# Fitting a nanobody to a DUF4440 domain

The site on this DUF4440 domain-containing protein from Spirosomataceae poses a mixed chemical problem. Its helices and strands present aromatic and aliphatic side chains among lysines, threonines and an aspartate, so a binder must cover greasy surface without leaving polar groups unpartnered. Every structure and binding outcome here is computed, and none is measured.

Target sequence: MFSFNSKAQNADDLKQIIIKKYKRVRTTLKNGDPNYVLEMLANDAILFLPNGTEVVGKAALKPFYEKVALTGIDIESTPTAVELLSETTAFEVGIFTSTTKTSKKNSAKYINIWKKIDGDWKLYKAIDQAKL

Starting nanobody: QVQLVESGGGLVQPGGSLRLSCAASGITSFILFMGWYRQAPGKQRELVARSDDDGDTNYADSVKGRFTISRDNDKSTVYLQMNSLKPEDTAVYYCNIEFLTGGMGALFESWGQGTQVTVSS

Modelled complex:
């Protein structure tokens, strides 16, 4: 069924898509499988690290996701707001939570930029904020 | 930005002791692992000791019983107590942290500049 959506409803629809992606990332990484998080990345994605460096491209990012998958740490990202910047570009803020095997938790805020590429939303740029 | 500051290196006689420390600053993410690596001239960098946030430790066989790693999580600081030092312990010792990025769920690392430990008579 087709319906007319407002800009606010389209952002809410995208937020639900991102939540589903993050749920699958959480499950696959905890099970030692980095492949879905790598599929979620744009090929030219950039991660801006706290030390001021940039990691450019899915190939360069791959070892880092492989490494986290080996730890079995439980990682959950929770979007708090999503804003459409265009039909193909979105801004997201949220809270990243990690939980160790002994149930120790840590949280930080993040900012992500998403791009719609070939009909699918991909993570394009990411930056961490200060620890909560 | 994340910065690592090592201290405690120096020249010591065989059988002596040194205590290394490394303080991490600019932390915006969760530090999962802290550790020490070393590199002697002409050799590959090798793990010496590593500690996770839960307190589990891992040591190179060559240092077990002589070296002890510990963490002060409140100060984001890792220590290496080195006892019964031998000439083969001579190396540059590097502090390393492994930290999680938010939003992405990736595990990255940062390295200190290194501190020289020299064991000779």
């Amino acid at each position: 069924m087709f319906s007319f959506n407002s800009k606010a409803q389209n952002a809410d629809d995208l937020k639900q898509i991102i939540i589903k992606k993050y749920k699958r990332v959480r499950t696959t990484l905890k099970n030692g499988d980095p492949n879905y998080v790598l599929e979620m990345l744009a090929n030219d994605a950039i991660l801006f690290l706290p030390n001021g460096t940039e990691v450019v491209g899915k190939a360069a990012l791959k070892p880092f996701y492989e490494k986290v998958a080996l730890t079995g740490i439980d990682i959950e990202s929770t979007p708090t707001a999503v804003e459409l910047l265009s039909e193909t570009t979105a801004f997201e803020v949220g809270i990243f939570t990690s939980t160790t095997k002994t149930s120790k938790k840590n949280s930080a805020k993040y900012i992500n930029i998403w791009k719609k590429i070939d009909g699918d939303w991909k993570l394009y740029k990411a930056i961490d904020q200060a620890k909560l | 930005q994340v910065q690592l500051v090592e201290s405690g290196g120096g020249l010591v006689q065989p059988g002596g002791s040194l205590r290394l420390s490394c303080a991490a600053s600019g932390i915006t993410s969760f530090i999962l692992f802290m550790g020490w690596y070393r590199q002697a001239p002409g050799k590959q960098r090798e793990l010496v000791a590593r500690s996770d946030d839960d307190g589990d430790t891992n040591y190179a066989d060559s240092v077990k019983g002589r070296f002890t790693i510990s963490r002060d999580n409140d100060k984001s600081t890792v220590y290496l107590q080195m006892n019964s030092l031998k000439p083969e312990d001579t190396a540059v010792y590097y502090c390393n942290i492994e930290f999680l990025t938010g939003g992405m769920g990736a595990l990255f690392e940062s390295w200190g500049q290194g501190t020289q430990v020299t064991v000779s008579s």

Numbering is sequential along each chain, not by an antibody scheme. The starting nanobody makes most of its contacts through CDR3, with help from CDR1, CDR2 and its N-terminus. All changes are in the nanobody, and each variant is made from and compared with the current lead, initially the starting design.

## Leu100→Met + Gly102→Thr

Predicted binding is weaker. In CDR3, Met100 keeps leucine's contact with target Phe96 and adds Val68, Ile73 and Ile75. Thr102 retains the backbone hydrogen bond to target Asp128 and adds further bonds and packing. These richer contacts do not explain the decline.

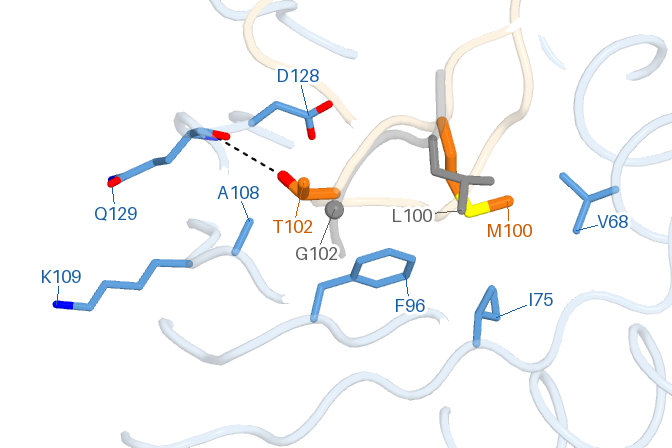
Leu100→Met + Gly102→Thr near target Val68, Phe96 and Asp128, with old side chains gray, new ones orange and target residues blue. Here and below, any dashes link polar atoms that lie close in one sampled model; the text goes by what most predictions agree on, which may be fewer bonds.

## Phe30→Arg + Gly103→Gln

The calculation favors this variant, which becomes the current lead. In CDR1, Phe30 lay against target Asn106; arginine keeps that contact and hydrogen-bonds to Ser98 and the Lys104 backbone. In CDR3, Gly103 only grazed the target, whereas glutamine packs against Leu47 and Ala126 and bonds to Tyr65 and the Phe48 backbone. Both plausibly help by reaching polar partners, but their effects cannot be separated.

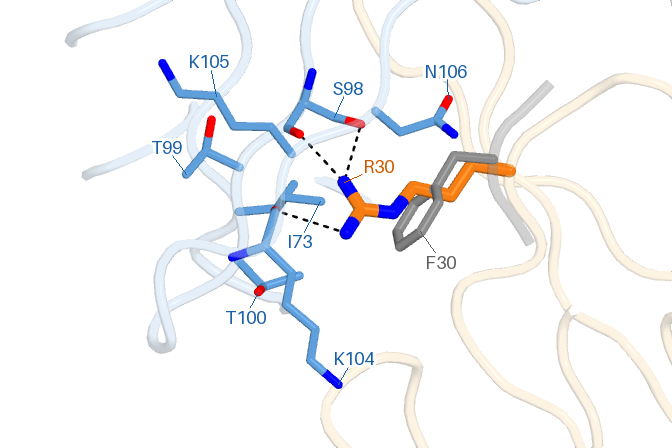
Phe30→Arg beside target Ser98, Lys104 and Asn106.

## Ala106→Asp + Leu107→Tyr

Predicted affinity is far lower, and no reliable pose emerges. These CDR3 residues sat on a target helix, Ala106 against Tyr65 and Leu107 against Lys67 and Val68. A partly buried charge or a bulky ring could disrupt that fit.

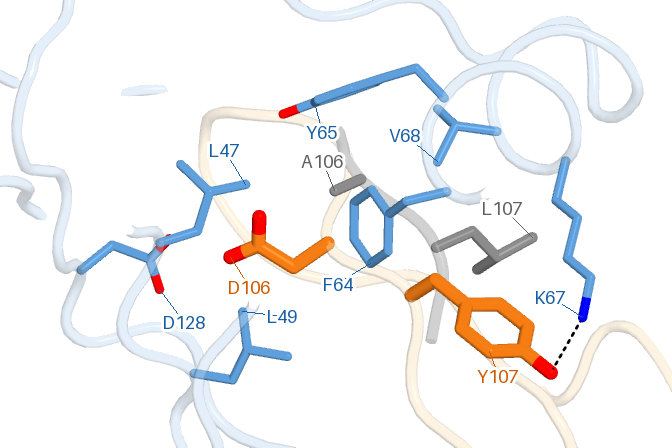
Ala106→Asp + Leu107→Tyr near target Phe64, Tyr65, Lys67 and Val68.

## Thr101→Ser + Gln103→Ser

Predicted binding is essentially unchanged, so the lead stays. Thr101 in CDR3 hardly met the target, while serine hydrogen-bonds to its Asp128. Ser103 trades glutamine's contacts for a bond to target Asn112. The gains may offset the losses.

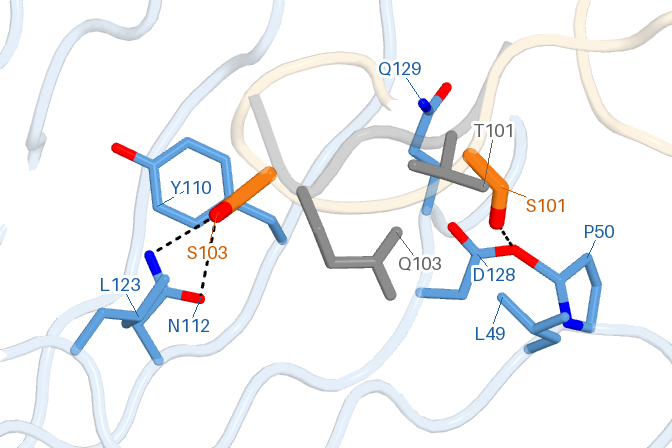
Thr101→Ser + Gln103→Ser near target Asn112 and Asp128.

## Arg30→Gly + Asp54→Val

The predicted effect is strongly negative. Gly30 has no lasting contact, and Val54 in CDR2 exchanges hydrogen bonds to target Thr100 and Thr102 for packing against Lys101. Nanobody Leu32 and Phe33 also lose their contacts, suggesting that this whole flank loosens.

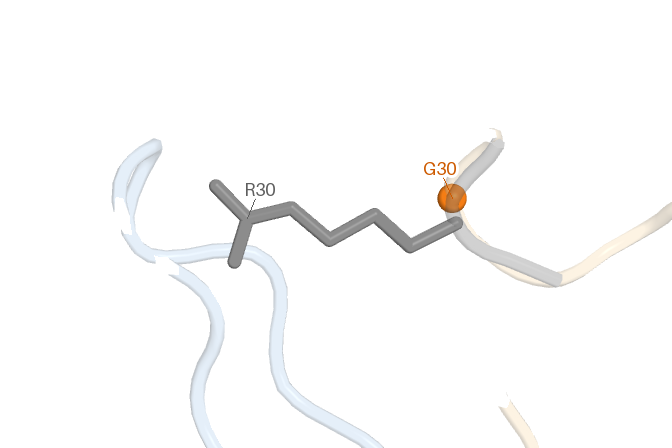
Arg30→Gly, with the old binder laid onto the new pose and no target residue near enough to draw.

## Leu32→Phe + Asp53→Leu

The score is about level, and the lead is retained. Phe32 in CDR1 extends leucine's contact with target Ile73 to Thr71 and Thr100. Leu53 in CDR2 keeps the backbone bond to target Lys104 and adds packing. Nanobody Arg30 swaps its bonds to target Ser98 and Lys104 for a salt bridge with Asp128.

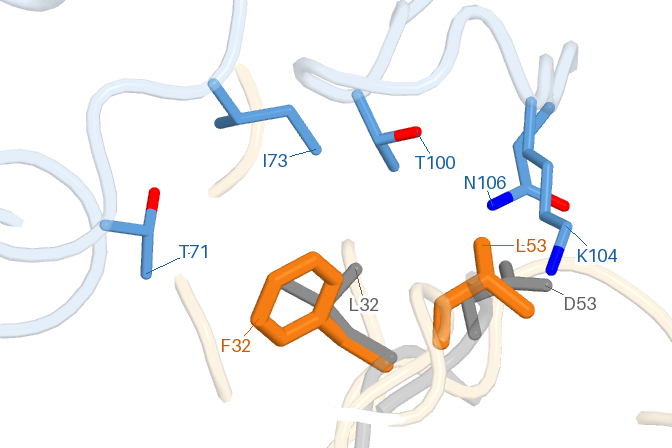
Leu32→Phe + Asp53→Leu beside target Thr71, Ile73, Thr100 and Lys104.

## Asp53→Val + Phe108→Val

Predicted affinity is higher, making this the current lead. Val53 preserves the backbone bond to target Lys104 and packs against Thr100. Val108 in CDR3 still meets target Leu49 and Phe64 but gives up Val55. In CDR1, Ile27 gains target Pro50, Ser29 bonds to Asn106, and Arg30 leaves Ser98 and Lys104 to pair with Asp128. The compact side chains may let the loops settle better, though neither is tested alone.

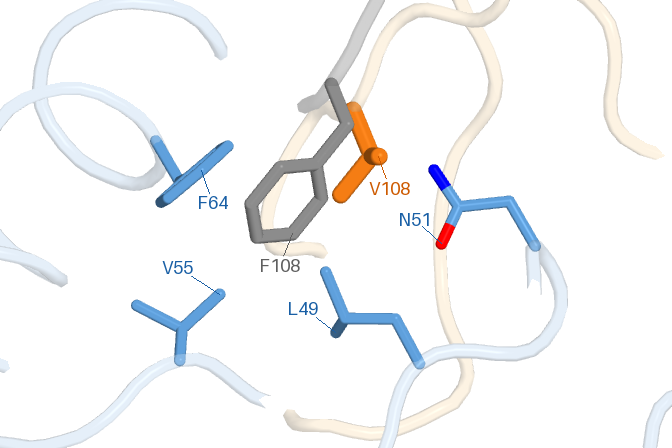
Phe108→Val near target Leu49, Val55 and Phe64.

## Phe99→Tyr + Met104→Leu

The calculation is indifferent, and the lead stands. Tyr99 in CDR3 rests on target Pro50 as phenylalanine did. Nearby, Met104 filled a hydrophobic pocket of target Tyr22, Val25, Val37, Met40 and Leu123. Leucine keeps only Tyr22 and Val37, apparently enough here.

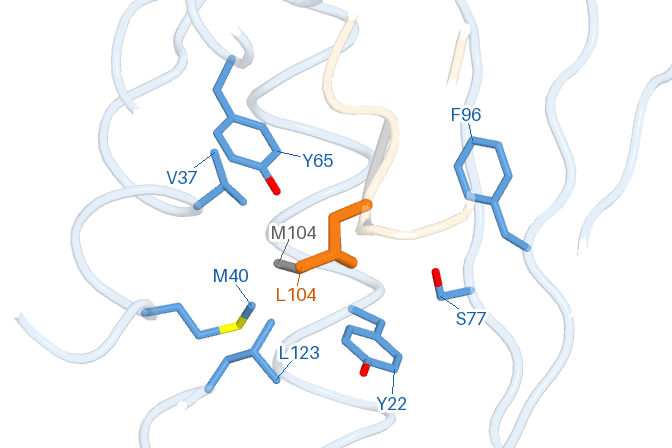
Met104→Leu among target Tyr22, Val37, Met40 and Leu123.

## Ser29→Gly + Met104→Leu

Predicted binding is much weaker. Leu104 still occupies the pocket, but Gly29 loses the backbone bond to target Asn106, and nanobody Val2 and Ile27 leave target Asn51 and Pro50. Since Leu104 was tolerated before, a more flexible CDR1 is the likelier cause.

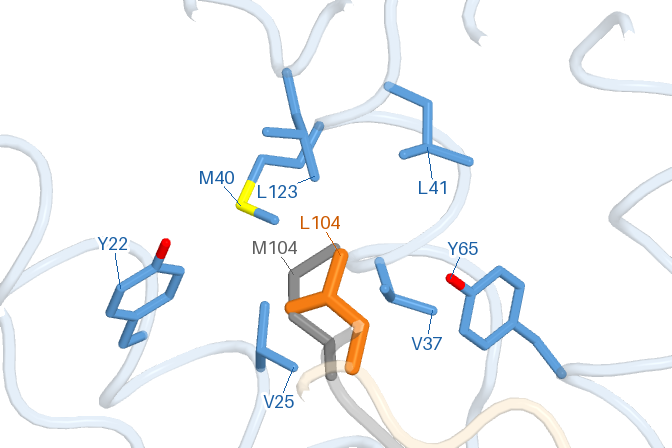
Met104→Leu near target Tyr22, Val37, Met40 and Tyr65.

## Phe99→Thr + Met104→Leu

This variant is far inferior by the score. Leu104 remains in the pocket, but Thr99 fails to hold target Pro50. The pose shifts, and nanobody Val2, Ile27 and Ser29 lose their contacts. Comparison with the Tyr99 variant, which also carried Leu104, suggests that the ring on the proline matters.

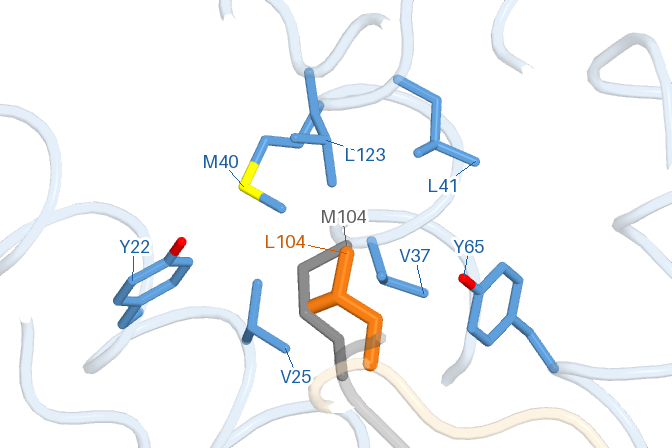
Met104→Leu beside target Val37, Met40, Tyr65 and Leu123.

## Gly26→Asp + Arg30→Leu

The calculation strongly disfavors this pair. Gly26 in CDR1 only brushed the target, and aspartate finds no stable partner. Leu30 packs against target Thr100 and Lys104 but cannot form arginine's salt bridge to Asp128. Either change may drive the accompanying shift in pose, which strips away other CDR1 contacts.

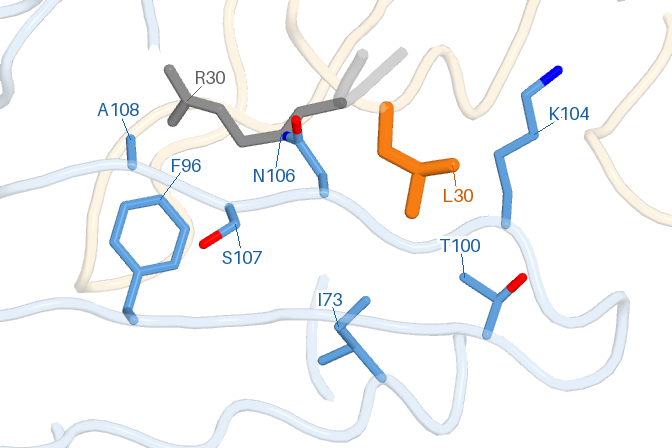
Arg30→Leu near target Thr100, Lys104 and Asn106.

## Ser29→Gln + Met104→Ile

Predicted affinity is lower. Gln29 replaces the backbone bond to target Asn106 with packing on Pro50 and a bond to Asp128. Ile104 keeps most of the pocket but misses target Tyr22, and nanobody Glu109 loses its backbone bond to target Asn51. The cost could come from either change.

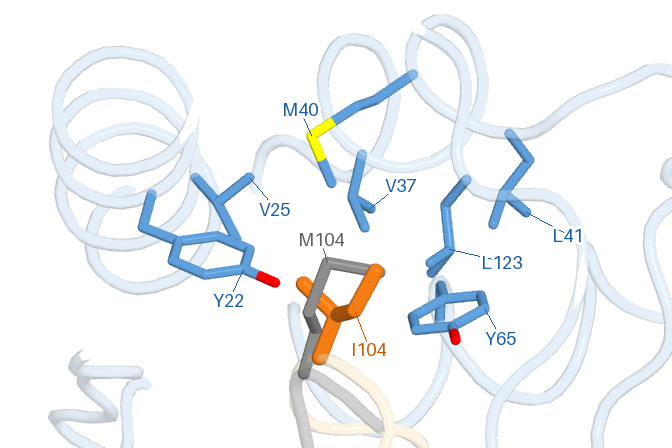
Met104→Ile among target Tyr22, Val25, Val37 and Met40.

## Ile27→Val + Leu100→Phe

The predicted effect is sharply negative, leaving no trustworthy pose. Ile27 touched target Pro50, and Leu100 touched Phe96. Valine may fall short of the proline, or the new ring may crowd Phe96.

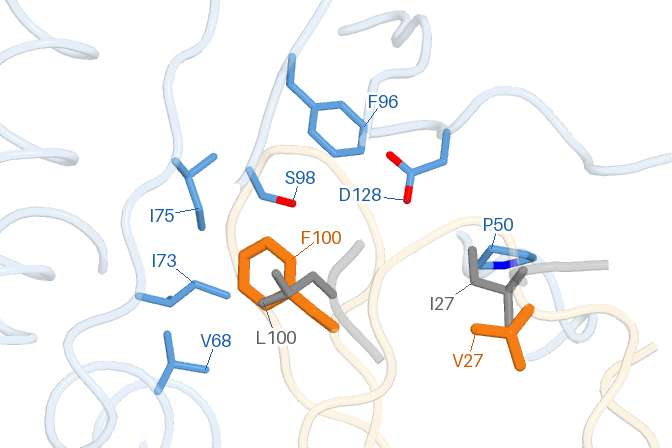
Ile27→Val + Leu100→Phe near target Pro50 and Phe96.

## Arg30→Lys + Thr101→Arg

Predicted binding is far weaker, and the binder cannot be placed with confidence. Lysine keeps the charge that paired with target Asp128 but lacks arginine's flat guanidinium group. Arg101 brings bulk and charge where threonine merely skimmed target Leu49, Pro50, Phe96 and Asp128. Either could be responsible.

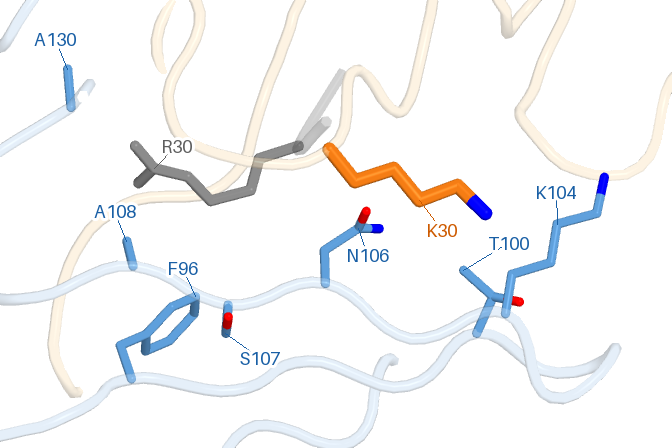
Arg30→Lys, laid onto the earlier pose, near target Asn106 and Ala108.

## Phe33→Asp + Val53→Ile

By the score this variant is much inferior, with no dependable pose. Phe33 in CDR1 covered target Thr71, a job poorly suited to a carboxylate. Isoleucine only modestly enlarges the side chain facing target Thr100, so Asp33 is the stronger suspect, though it is not isolated.

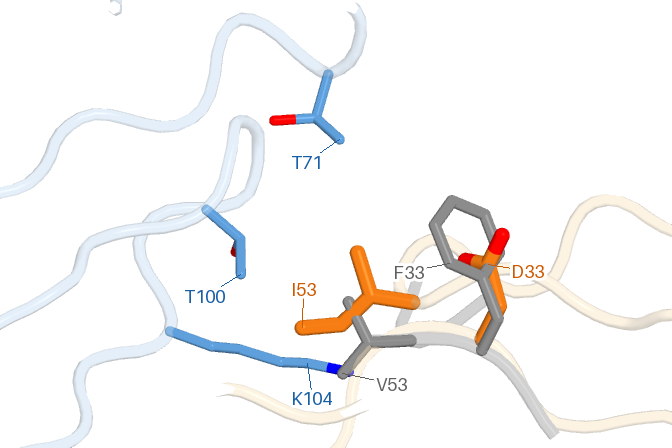
Phe33→Asp + Val53→Ile, laid onto the earlier pose, near target Thr71, Thr100 and Lys104.

## Leu32→Asn + Val108→Thr

Predicted affinity falls steeply, and the pose is uncertain. Leu32 lay against target Ile73, and Val108 against Leu49 and Phe64. Both replacements bring polar groups to greasy partners, probably shedding water without compensation.

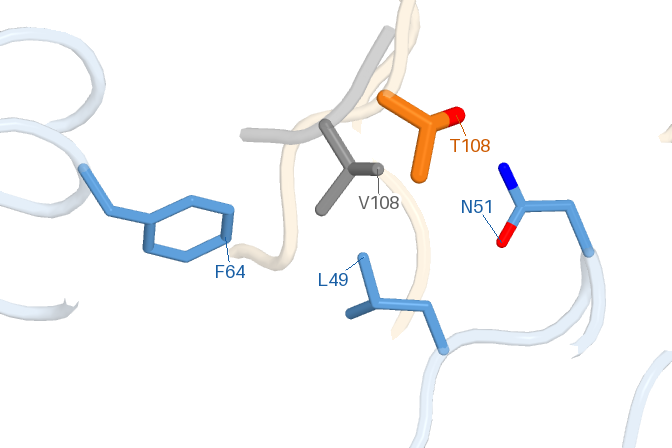
Val108→Thr near target Leu49, Asn51 and Phe64.

## Ser29→Ile + Leu107→Arg

The pair is heavily disfavored by the calculation and yields no convincing pose. Branched Ile29 may distort the backbone that bonded to target Asn106. Arg107 may be repelled by target Lys67, against which leucine packed.

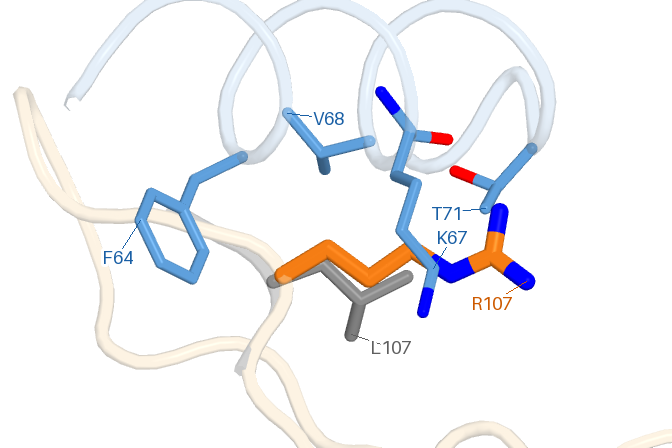
Leu107→Arg, laid onto the earlier pose, beside target Phe64, Lys67 and Val68.

## Gln103→Gly + Val108→Phe

Restoring these starting residues makes predicted binding much weaker. Gly103 keeps only the backbone bond to target Tyr65, losing Leu47, Phe48, Ala126 and Asp128. Phe108 adds target Leu47 and Val55, while nanobody Glu109 loses its backbone bond to target Asn51. The larger ring apparently cannot make up for the vacated space, and may itself hinder the fit.

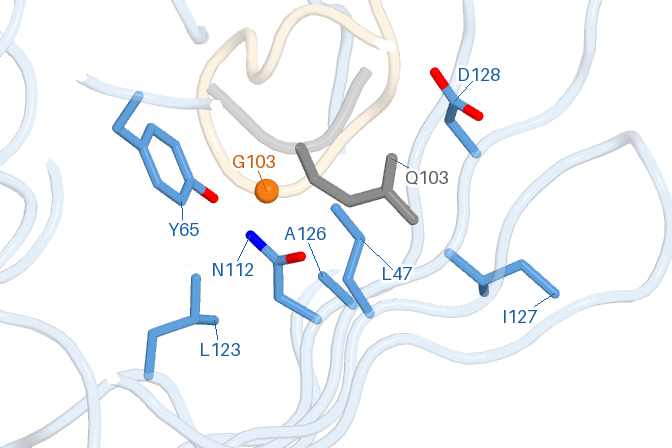
Gln103→Gly near target Leu47, Tyr65, Ala126 and Asp128.

## The final design

The best design carries Phe30→Arg + Asp53→Val + Gly103→Gln + Phe108→Val. Its predicted binding is much stronger than the starting nanobody's, and its modelled interface is moderately confident.

Final nanobody: QVQLVESGGGLVQPGGSLRLSCAASGITSRILFMGWYRQAPGKQRELVARSDVDGDTNYADSVKGRFTISRDNDKSTVYLQMNSLKPEDTAVYYCNIEFLTGQMGALVESWGQGTQVTVSS

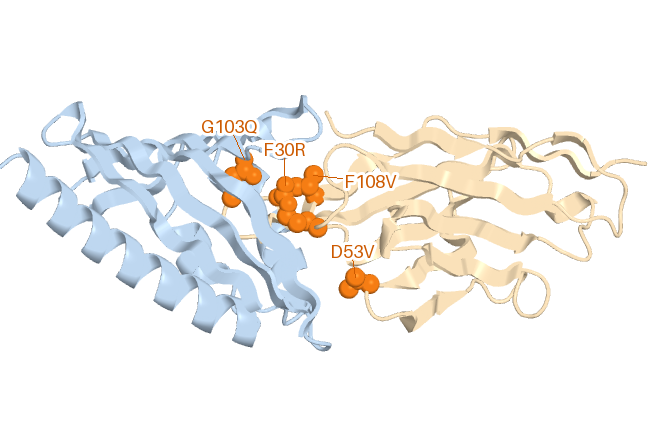
The final complex, with the target pale blue, the binder pale orange and side chains that differ from the start as orange spheres.

## What this target wants

Because changes came in pairs, preferences at single positions are inferences. The predictions favor a CDR3 with methionine or leucine at 104 in the pocket around target Tyr22 and Val37, and an aromatic ring at 99 on Pro50. Leu100, Ala106, Leu107 and Val108 supply compact nonpolar packing against target Phe96, Tyr65, Val68 and Phe64, while Glu98 and Glu109 pair with target Lys67. Position 103 suits a side chain that can hydrogen-bond: glutamine, or serine alongside Ser101.

In the other loops, the predictions favor Ser29 by target Asn106, Arg30 near Asp128, and nonpolar residues at 32 and 33 over Ile73 and Thr71. Val53 and Asp54 complement target Thr100 and Thr102.

They argue against polar or charged groups on the greasy patches, added bulk at 100 or 107, and glycine at 29 or 30. Extra contacts alone do not guarantee higher predicted affinity.